Scientist: A tyrosine on one of the target's helices lies against both the second and third helices of the starting minibinder. The target is an HTH domain-containing protein from Bifidobacterium, and its sequence may cover just one domain.

Target: MRREFTPDEISYLRGLWAVSNVTPTRIIYSDEFKRYFLREHGKGRGVTEIFRNAGLPVPIIGRKRIERCAARWVRPDHCRHQRASSTSHPQQPVEERA

Starting binder: MKKEELLRRAEEALRILDELKRMGRSSSLLAIIREQLYALIQAVRYEGGELPSHEQRPKENFVRNVLEFLRKQREEARRELEQQ

Predicted complex (target, then binder):
């Protein structure tokens, strides 16, 4: 579903301490919230509960999306998305041509 | 802030939600905010003593953010009614 956030939803999200920025299709979470999330999740608290406690409207954001965010934050290598630089590409031979 | 003040502010937010409903304002966002305020109130009341600061500060921030948002929504609703 490609439902965009409504203007009221954007206004609400933009005011949350957990949110650094928001567009009609994307939330950029604050570093403060990411640190809070990792601390609480490390204690065993669930992803949905952590987001709700920060005022994030989980049914509007979607459980699948918040769980994907959580997985990225728990695994820093995964969160970097540096496929070309982190693993398989022998970048040094290619860079030598430059 | 103290537990009692946090609860009082959360209850103020619920009263603003009631006002918005009487003004004909409803949405899934407002319903979710109401549910999350109820959950916050129950969590705070169930805790017999003070919450640890790392659990309380996020709740304080949530309630503050909600109040600011709901107060703006109420002003917009009042303004629209004046134009009728």
């Amino acid at each position: 579903m490609r439902r965009e956030f409504t203007p009221d939803e954007i206004s609400y999200l933009r005011g949350l301490w957990a949110v650094s920025n928001v567009t009609p299709t994307r939330i950029i979470y604050s570093d403060e919230f990411k640190r809070y999330f990792l601390r609480e999740h490390g204690k065993g608290r669930g992803v949905t509960e952590i987001f709700r406690n920060a005022g994030l409207p989980v049914p509007i954001i979607g459980r699948k999306r918040i769980e994907r965010c959580a997985a990225r934050w728990v695994r820093p290598d995964h969160c970097r998305h540096q496929r070309a630089s982190s693993t398989s590409h022998p970048q040094q031979p290619v860079e030598e041509r430059a | 802030m103290k537990k009692e003040e946090l609860l009082r502010r959360a209850e103020e937010a619920l009263r603003i939600l009631d006002e918005l409903k009487r003004m004909g304002r409803s949405s899934s966002l407002l319903a979710i905010i109401r549910e999350q305020l109820y959950a916050l109130i129950q969590a705070v009341r169930y805790e017999g003593g003070e919450l640890p600061s790392h659990e309380q500060r996020p709740k304080e921030n949530f309630v503050r953010n909600v109040l600011e948002f709901l107060r703006k929504q109420r002003e917009e609703a009042r303004r629209e009614l004046e134009q009728q």

Colleague: That is the target's Tyr12, with Asp8 and Glu9 nearby. Further along the site lie Trp17, Tyr36 and several charged residues. Every structure and every effect on binding discussed here is predicted by computation, with nothing measured. Each mutant is compared with the parent sequence, meaning the best design so far.

Scientist: What does L29H/I32R do?

Colleague: Predicted binding is far weaker, and the mutant has no reliable placement on the target. In the parent's second helix, Leu29 rests against the target's Asp8, Glu9, Tyr12, Pro57 and Ile60, and Ile32 against Pro57, Pro59 and Ile60. Polar replacements probably suit that largely nonpolar patch poorly.

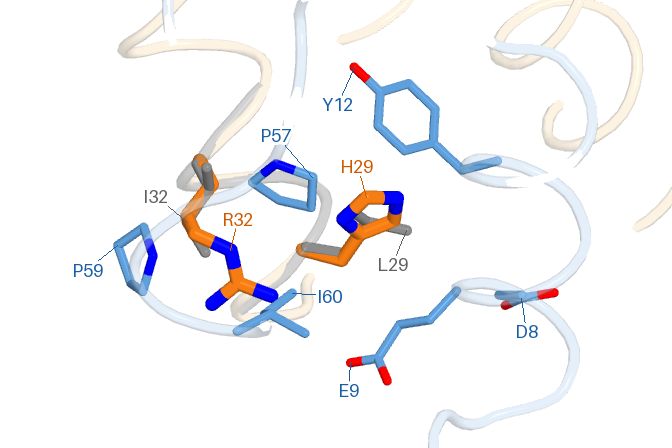
L29H/I32R laid onto the parent's pose near Tyr12, Pro57 and Ile60, with old side chains gray, new ones orange and target residues blue. Dashes in these pictures mark polar contacts in a single prediction; the discussion ignores those that don't recur across predictions.

Scientist: And N61H/F69E/Q73L, in the third helix?

Colleague: It comes out far behind in the prediction. His61 keeps Asn61's contact with the target's Trp17. Glu69 hydrogen-bonds to the target's Ser11 and still meets Tyr12, but without an aromatic ring, while Leu73 gives up Gln73's hydrogen bond to Asp8. The binder's Asn65 also loses its bond to the Trp17 backbone. These losses may add up.

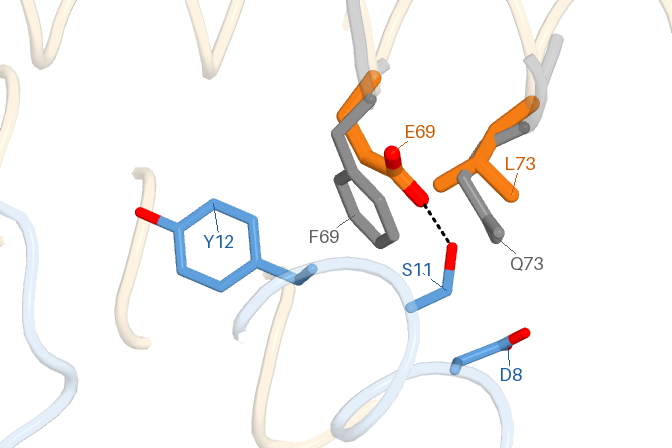
F69E/Q73L beside the target's Asp8, Ser11 and Tyr12.

Scientist: How does L29D/N61R/Q73N fare?

Colleague: Predicted affinity is much lower, and the docking is too uncertain to read new contacts. Asp29 would put a negative charge beside the target's Asp8 and Glu9, a plausible problem, though the other mutations may contribute.

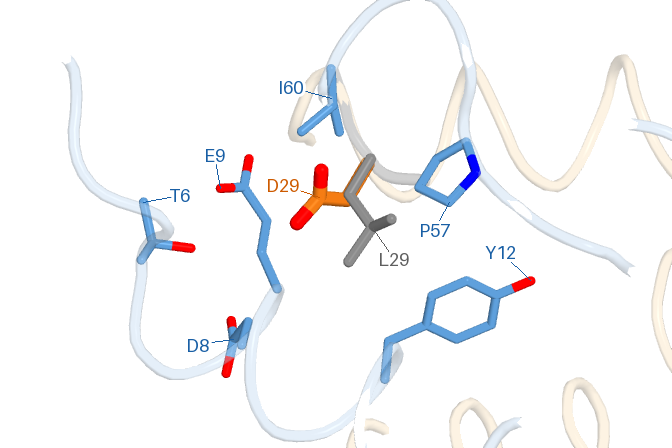
L29D laid onto the parent's pose near the target's Asp8, Glu9 and Tyr12.

Scientist: What about D18E/N65K/F69L?

Colleague: It is far inferior by the score. Binder position 18 stays off the interface. Lys65 touches the target's Gly15 but loses Asn65's hydrogen bonds to the Gly15 and Trp17 backbone, and Leu69 only grazes Tyr12. The whole binder shifts, also breaking its links to the target's Lys43, Arg45 and Arg52.

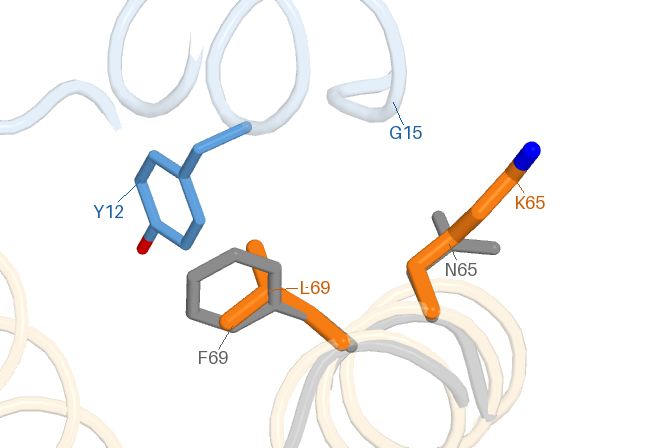
N65K/F69L near the target's Tyr12 and Gly15, with the old binder laid onto the new pose.

Scientist: What happens with H54E/P58M?

Colleague: Predicted binding is stronger, and this becomes the parent sequence. Glu54 trades histidine's hydrogen bond to the target's Lys43 for a salt bridge with Arg39 and packing on Tyr36, despite the nearby Glu40. Met58 keeps proline's contacts with the target's Trp17 and Tyr36 and extends to Asn53 and Ala54. Either could help, and the gain comes even though the binder's Asn65 loses its hydrogen bonds to the target backbone.

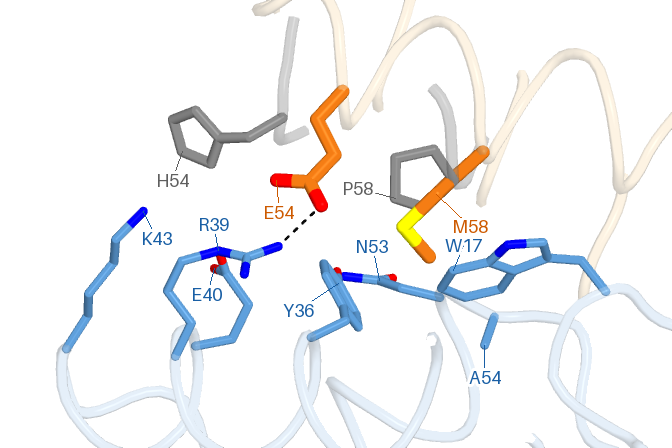
H54E/P58M among the target's Trp17, Tyr36, Arg39, Asn53 and Ala54.

Scientist: Where does L29F/E55T land?

Colleague: Well behind the new parent in the prediction. Phe29 stays on the target's Tyr12, exchanging contact with Asp8 for Pro57. Thr55 makes no lasting contact, whereas Glu55 forms a salt bridge with the target's Arg45. Both the bulkier ring and the missing bridge are suspects.

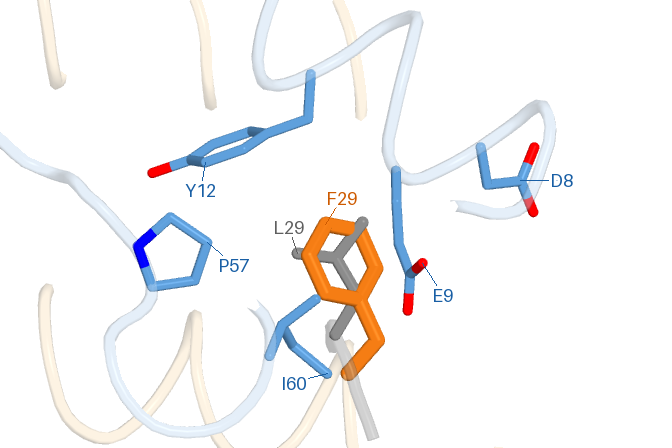
L29F near the target's Asp8, Tyr12, Pro57 and Ile60.

Scientist: And E55A/F69V?

Colleague: Predicted affinity is again much lower. Ala55 cannot pair with the target's Arg45, and Val69 touches only Tyr12, where phenylalanine also covers Asp8 and Ser11. The binder's Phe62 gains contact with Tyr12, apparently without making up the loss.

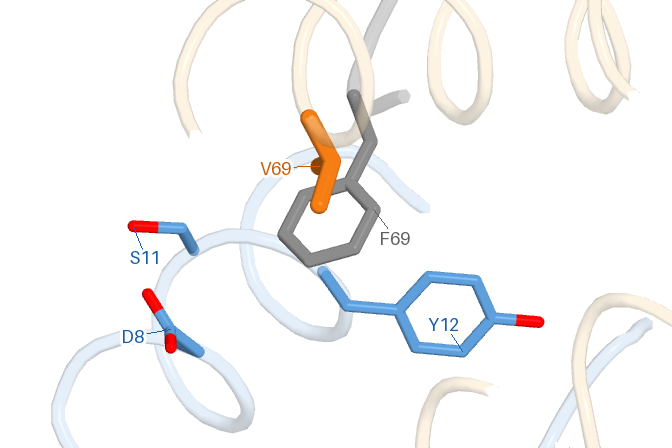
F69V beside the target's Asp8, Ser11 and Tyr12.

Scientist: What does E54V/Q73A give?

Colleague: Predicted binding is about the same, so the parent stays. Val54 drops the salt bridge to the target's Arg39, but also escapes Glu40's like charge and packs against Trp17 and Tyr36. Ala73 loses the hydrogen bond to Asp8. Either those polar links matter little or the new packing offsets them.

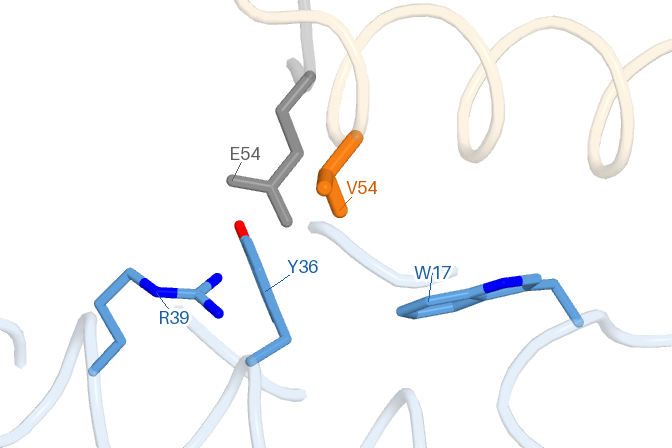
E54V with the target's Trp17, Tyr36 and Arg39.

Scientist: How about R25K/S28T?

Colleague: It comes out level in the prediction and is not kept. Binder position 25, in a loop, has no persistent contact either way. Thr28 leans on the target's Ile60, which serine only brushes, but that extra methyl group seems to add little.

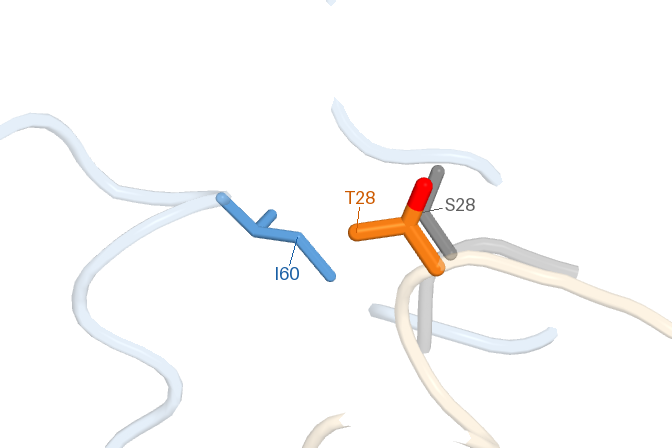
S28T next to the target's Ile60.

Scientist: What is the effect of I33T/Q36E/F62A?

Colleague: Predicted binding is much weaker. Thr33 hardly reaches the target's Tyr12, on which Ile33 packs, and Ala62 loses Phe62's contact with the target's Gly55. Glu36 swaps glutamine's hydrogen bond to the Gly55 backbone for a salt bridge with Arg52. Shrinking two hydrophobic side chains probably costs more than a bridge can repay.

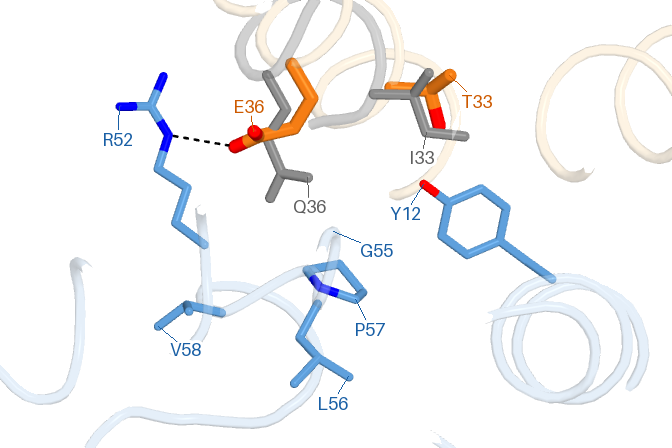
I33T/Q36E near the target's Tyr12, Arg52 and Gly55.

Scientist: And Q36E/E54Q/M58I?

Colleague: That is comparable by the score, and the parent stands. Glu36 again pairs with the target's Arg52, which points to I33T or F62A as the previous mutant's problem. Gln54 keeps the target's Tyr36 but has no bridge to Arg39, and Ile58 keeps Trp17 and Tyr36 without reaching Asn53 or Ala54. This corner appears tolerant, unless the new bridge masks those losses.

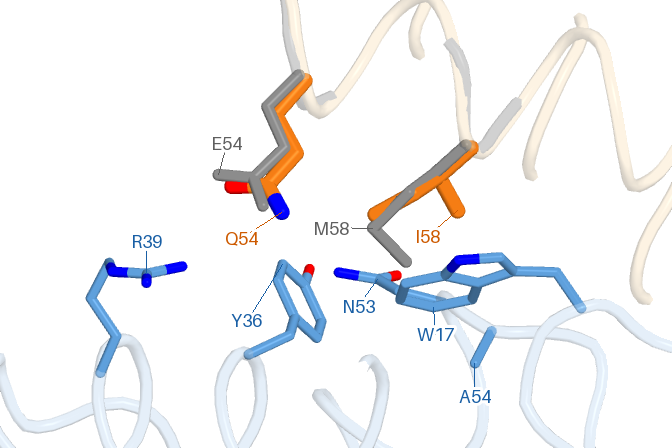
E54Q/M58I among the target's Trp17, Tyr36, Arg39, Asn53 and Ala54.

Scientist: What about N61K/F69M?

Colleague: Predicted affinity is essentially unchanged, so neither mutation is carried forward. Lys61 lies along the target's Gly15, Leu16 and Trp17, while the parent's Asn61 just skims Trp17. Met69 retains only Tyr12. Elsewhere in the binder, Phe62 reaches Tyr12, Asn65 regains its bond to Gly15, and Gln73 lets go of Asp8. The gains and losses may cancel.

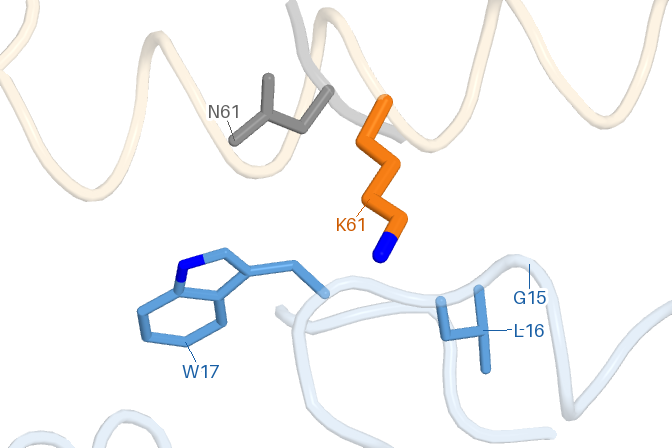
N61K along the target's Gly15, Leu16 and Trp17.

Scientist: How does E54V/E55K/F69M compare?

Colleague: It is inferior by the score. Val54 and Met69 make the same contacts as in the mutants that come out level, so suspicion falls on Lys55, which faces the target's Arg45 with a like charge instead of a salt bridge. Yet the drop is milder than in the mutants carrying Thr55 or Ala55, suggesting that their accompanying mutations hurt too.

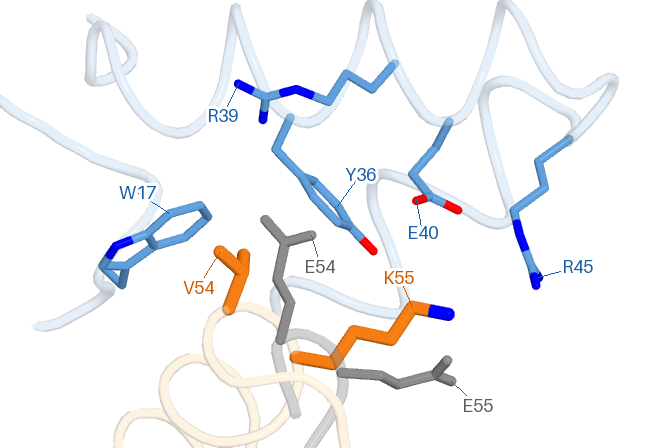
E54V/E55K near the target's Trp17, Tyr36, Arg39 and Arg45.

Scientist: What comes of L29E/F69Y?

Colleague: Predicted binding is far weaker, with no trustworthy model of the complex. Like aspartate, Glu29 would bring a negative charge up to the target's Asp8 and Glu9 in place of leucine's packing. The effect of Tyr69 cannot be separated out.

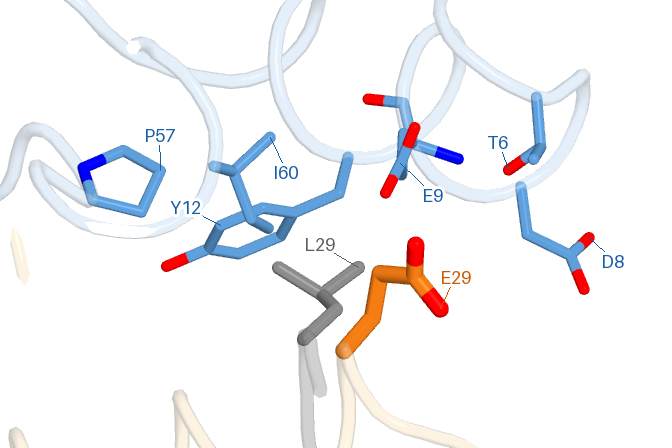
L29E near the target's Asp8, Glu9 and Tyr12.

Scientist: And L29F/E55I?

Colleague: It falls far behind in the prediction. Phe29 again exchanges the target's Asp8 for Pro57. Ile55 finds packing on Tyr36 but forfeits the bridge to Arg45, and the binder's Phe69 slips off Ser11. Since both Phe29 mutants also lack Glu55, the blame remains undivided.

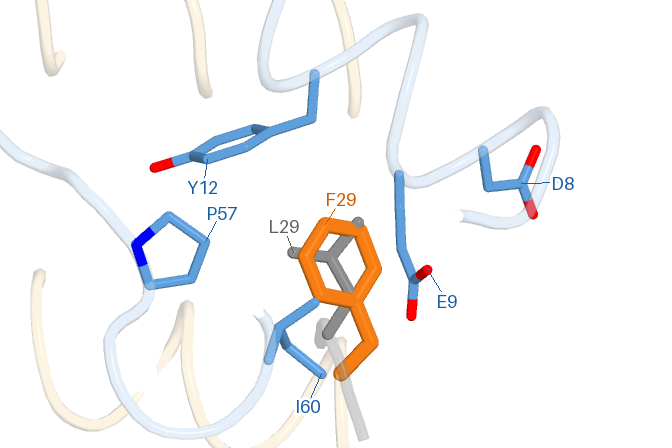
L29F beside the target's Glu9, Tyr12, Pro57 and Ile60.

Scientist: What does L29A/Q36H do?

Colleague: Predicted affinity is far lower, and the binder finds no well-defined position. Alanine carries no charge, so lost bulk against the target's Tyr12 and Ile60 may be enough to unsettle it. His36 could also disturb the parent's hydrogen bond to the target's Gly55.

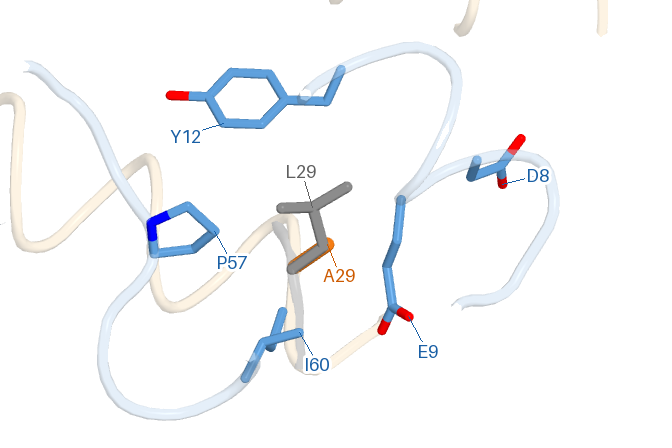
L29A laid onto the parent's pose near the target's Tyr12, Pro57 and Ile60.

Scientist: How does I33L/E54W/V66I turn out?

Colleague: Predicted binding is weaker. Leu33 and Ile66 both pack on the target's Tyr12, as their predecessors do. Trp54 lies against the target's Tyr36 and Glu40 and loses the Arg39 bridge, but so do Val54 and Gln54 in mutants that hold level. Bulk or altered shape may matter, though the contacts give no clear explanation.

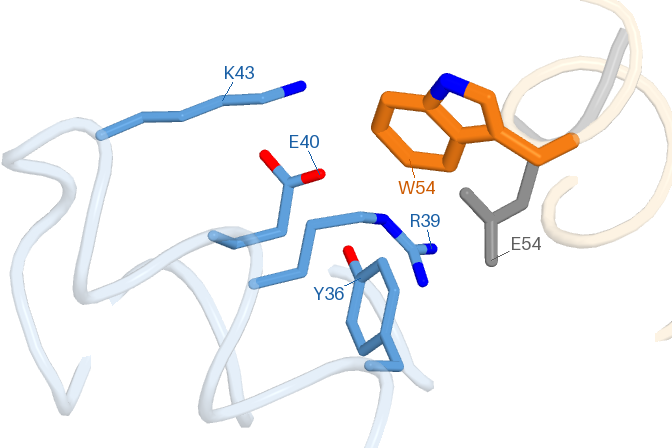
E54W near the target's Tyr36, Arg39, Glu40 and Lys43.

Scientist: What about L29S/N61Y/F69L?

Colleague: By the score it is greatly inferior. Ser29 hydrogen-bonds to the backbone of the target's Asp8 but gives up leucine's packing, and Leu69 scarcely meets Ser11 and Tyr12. Tyr61 spreads over the target's Gly15, Leu16 and Trp17, which apparently cannot compensate for thinner coverage around Tyr12.

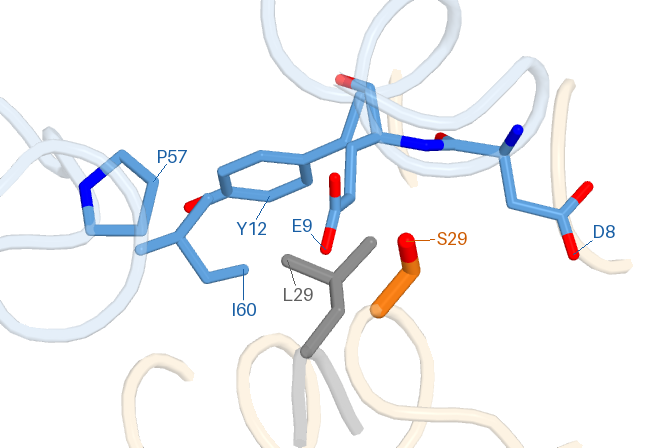
L29S near the target's Asp8, Glu9 and Tyr12.

Scientist: And K3D/N65H/E68R?

Colleague: It comes out ahead in the prediction and becomes the parent sequence. His65 keeps asparagine's contacts with the target's Gly15 and Leu16, and adds both packing on Tyr12 and a hydrogen bond to its backbone. The binder's Gln36 also gains a hydrogen bond to Tyr12 and touches Pro57, although Leu29 leaves Ile60 and Phe69 leaves Asp8. Positions 3 and 68 make no stable contact before or after, so His65 is the likeliest cause, but an indirect effect of charge is possible.

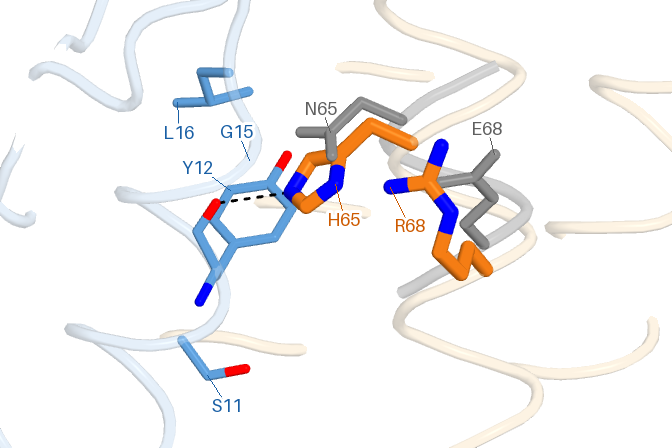
N65H/E68R near the target's Ser11, Tyr12, Gly15 and Leu16.

Scientist: Which design is best overall?

Colleague: That one, which carries K3D/H54E/P58M/N65H/E68R. Its predicted binding is stronger than the starting binder's, and its interface is modelled with confidence.

Final binder: MKDEELLRRAEEALRILDELKRMGRSSSLLAIIREQLYALIQAVRYEGGELPSEEQRMKENFVRHVLRFLRKQREEARRELEQQ

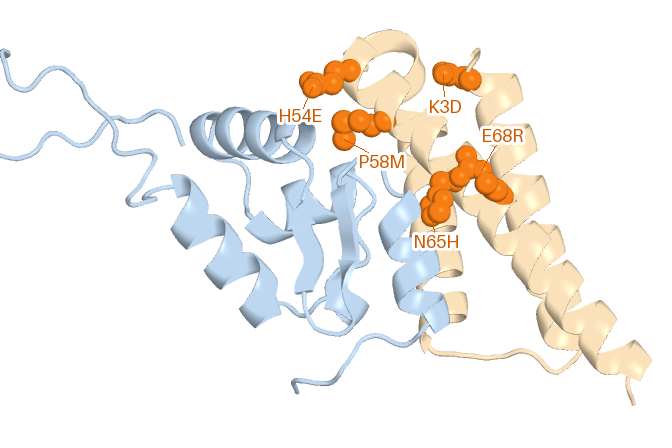
The whole final complex, with the target pale blue, the binder pale orange and side chains that differ from the start as orange spheres.

Scientist: So what does this target want from a binder?

Colleague: The predictions favor enclosing its Tyr12 with hydrophobic side chains, here the binder's Leu29, Ile33, Val66 and Phe69, supported by hydrogen bonds from Gln36 and His65. Ile32 covers the target's Pro57, Pro59 and Ile60, and Phe62 covers Leu16 and Gly55. Toward the target's Trp17 and Tyr36, they favor Met58 together with Glu54, though isoleucine at 58 and valine or glutamine at 54 appear tolerable. They also favor keeping an acid at binder position 55, facing Arg45.

Because the mutations come in groups, each individual preference is an inference. The most consistent is to keep Leu29, since every mutant replacing it falls far behind in the prediction. The predictions also argue against a lysine facing Arg45 and against shrinking the hydrophobic side chains around Tyr12, with methionine at 69 the only substitute for phenylalanine seen in a mutant that holds level.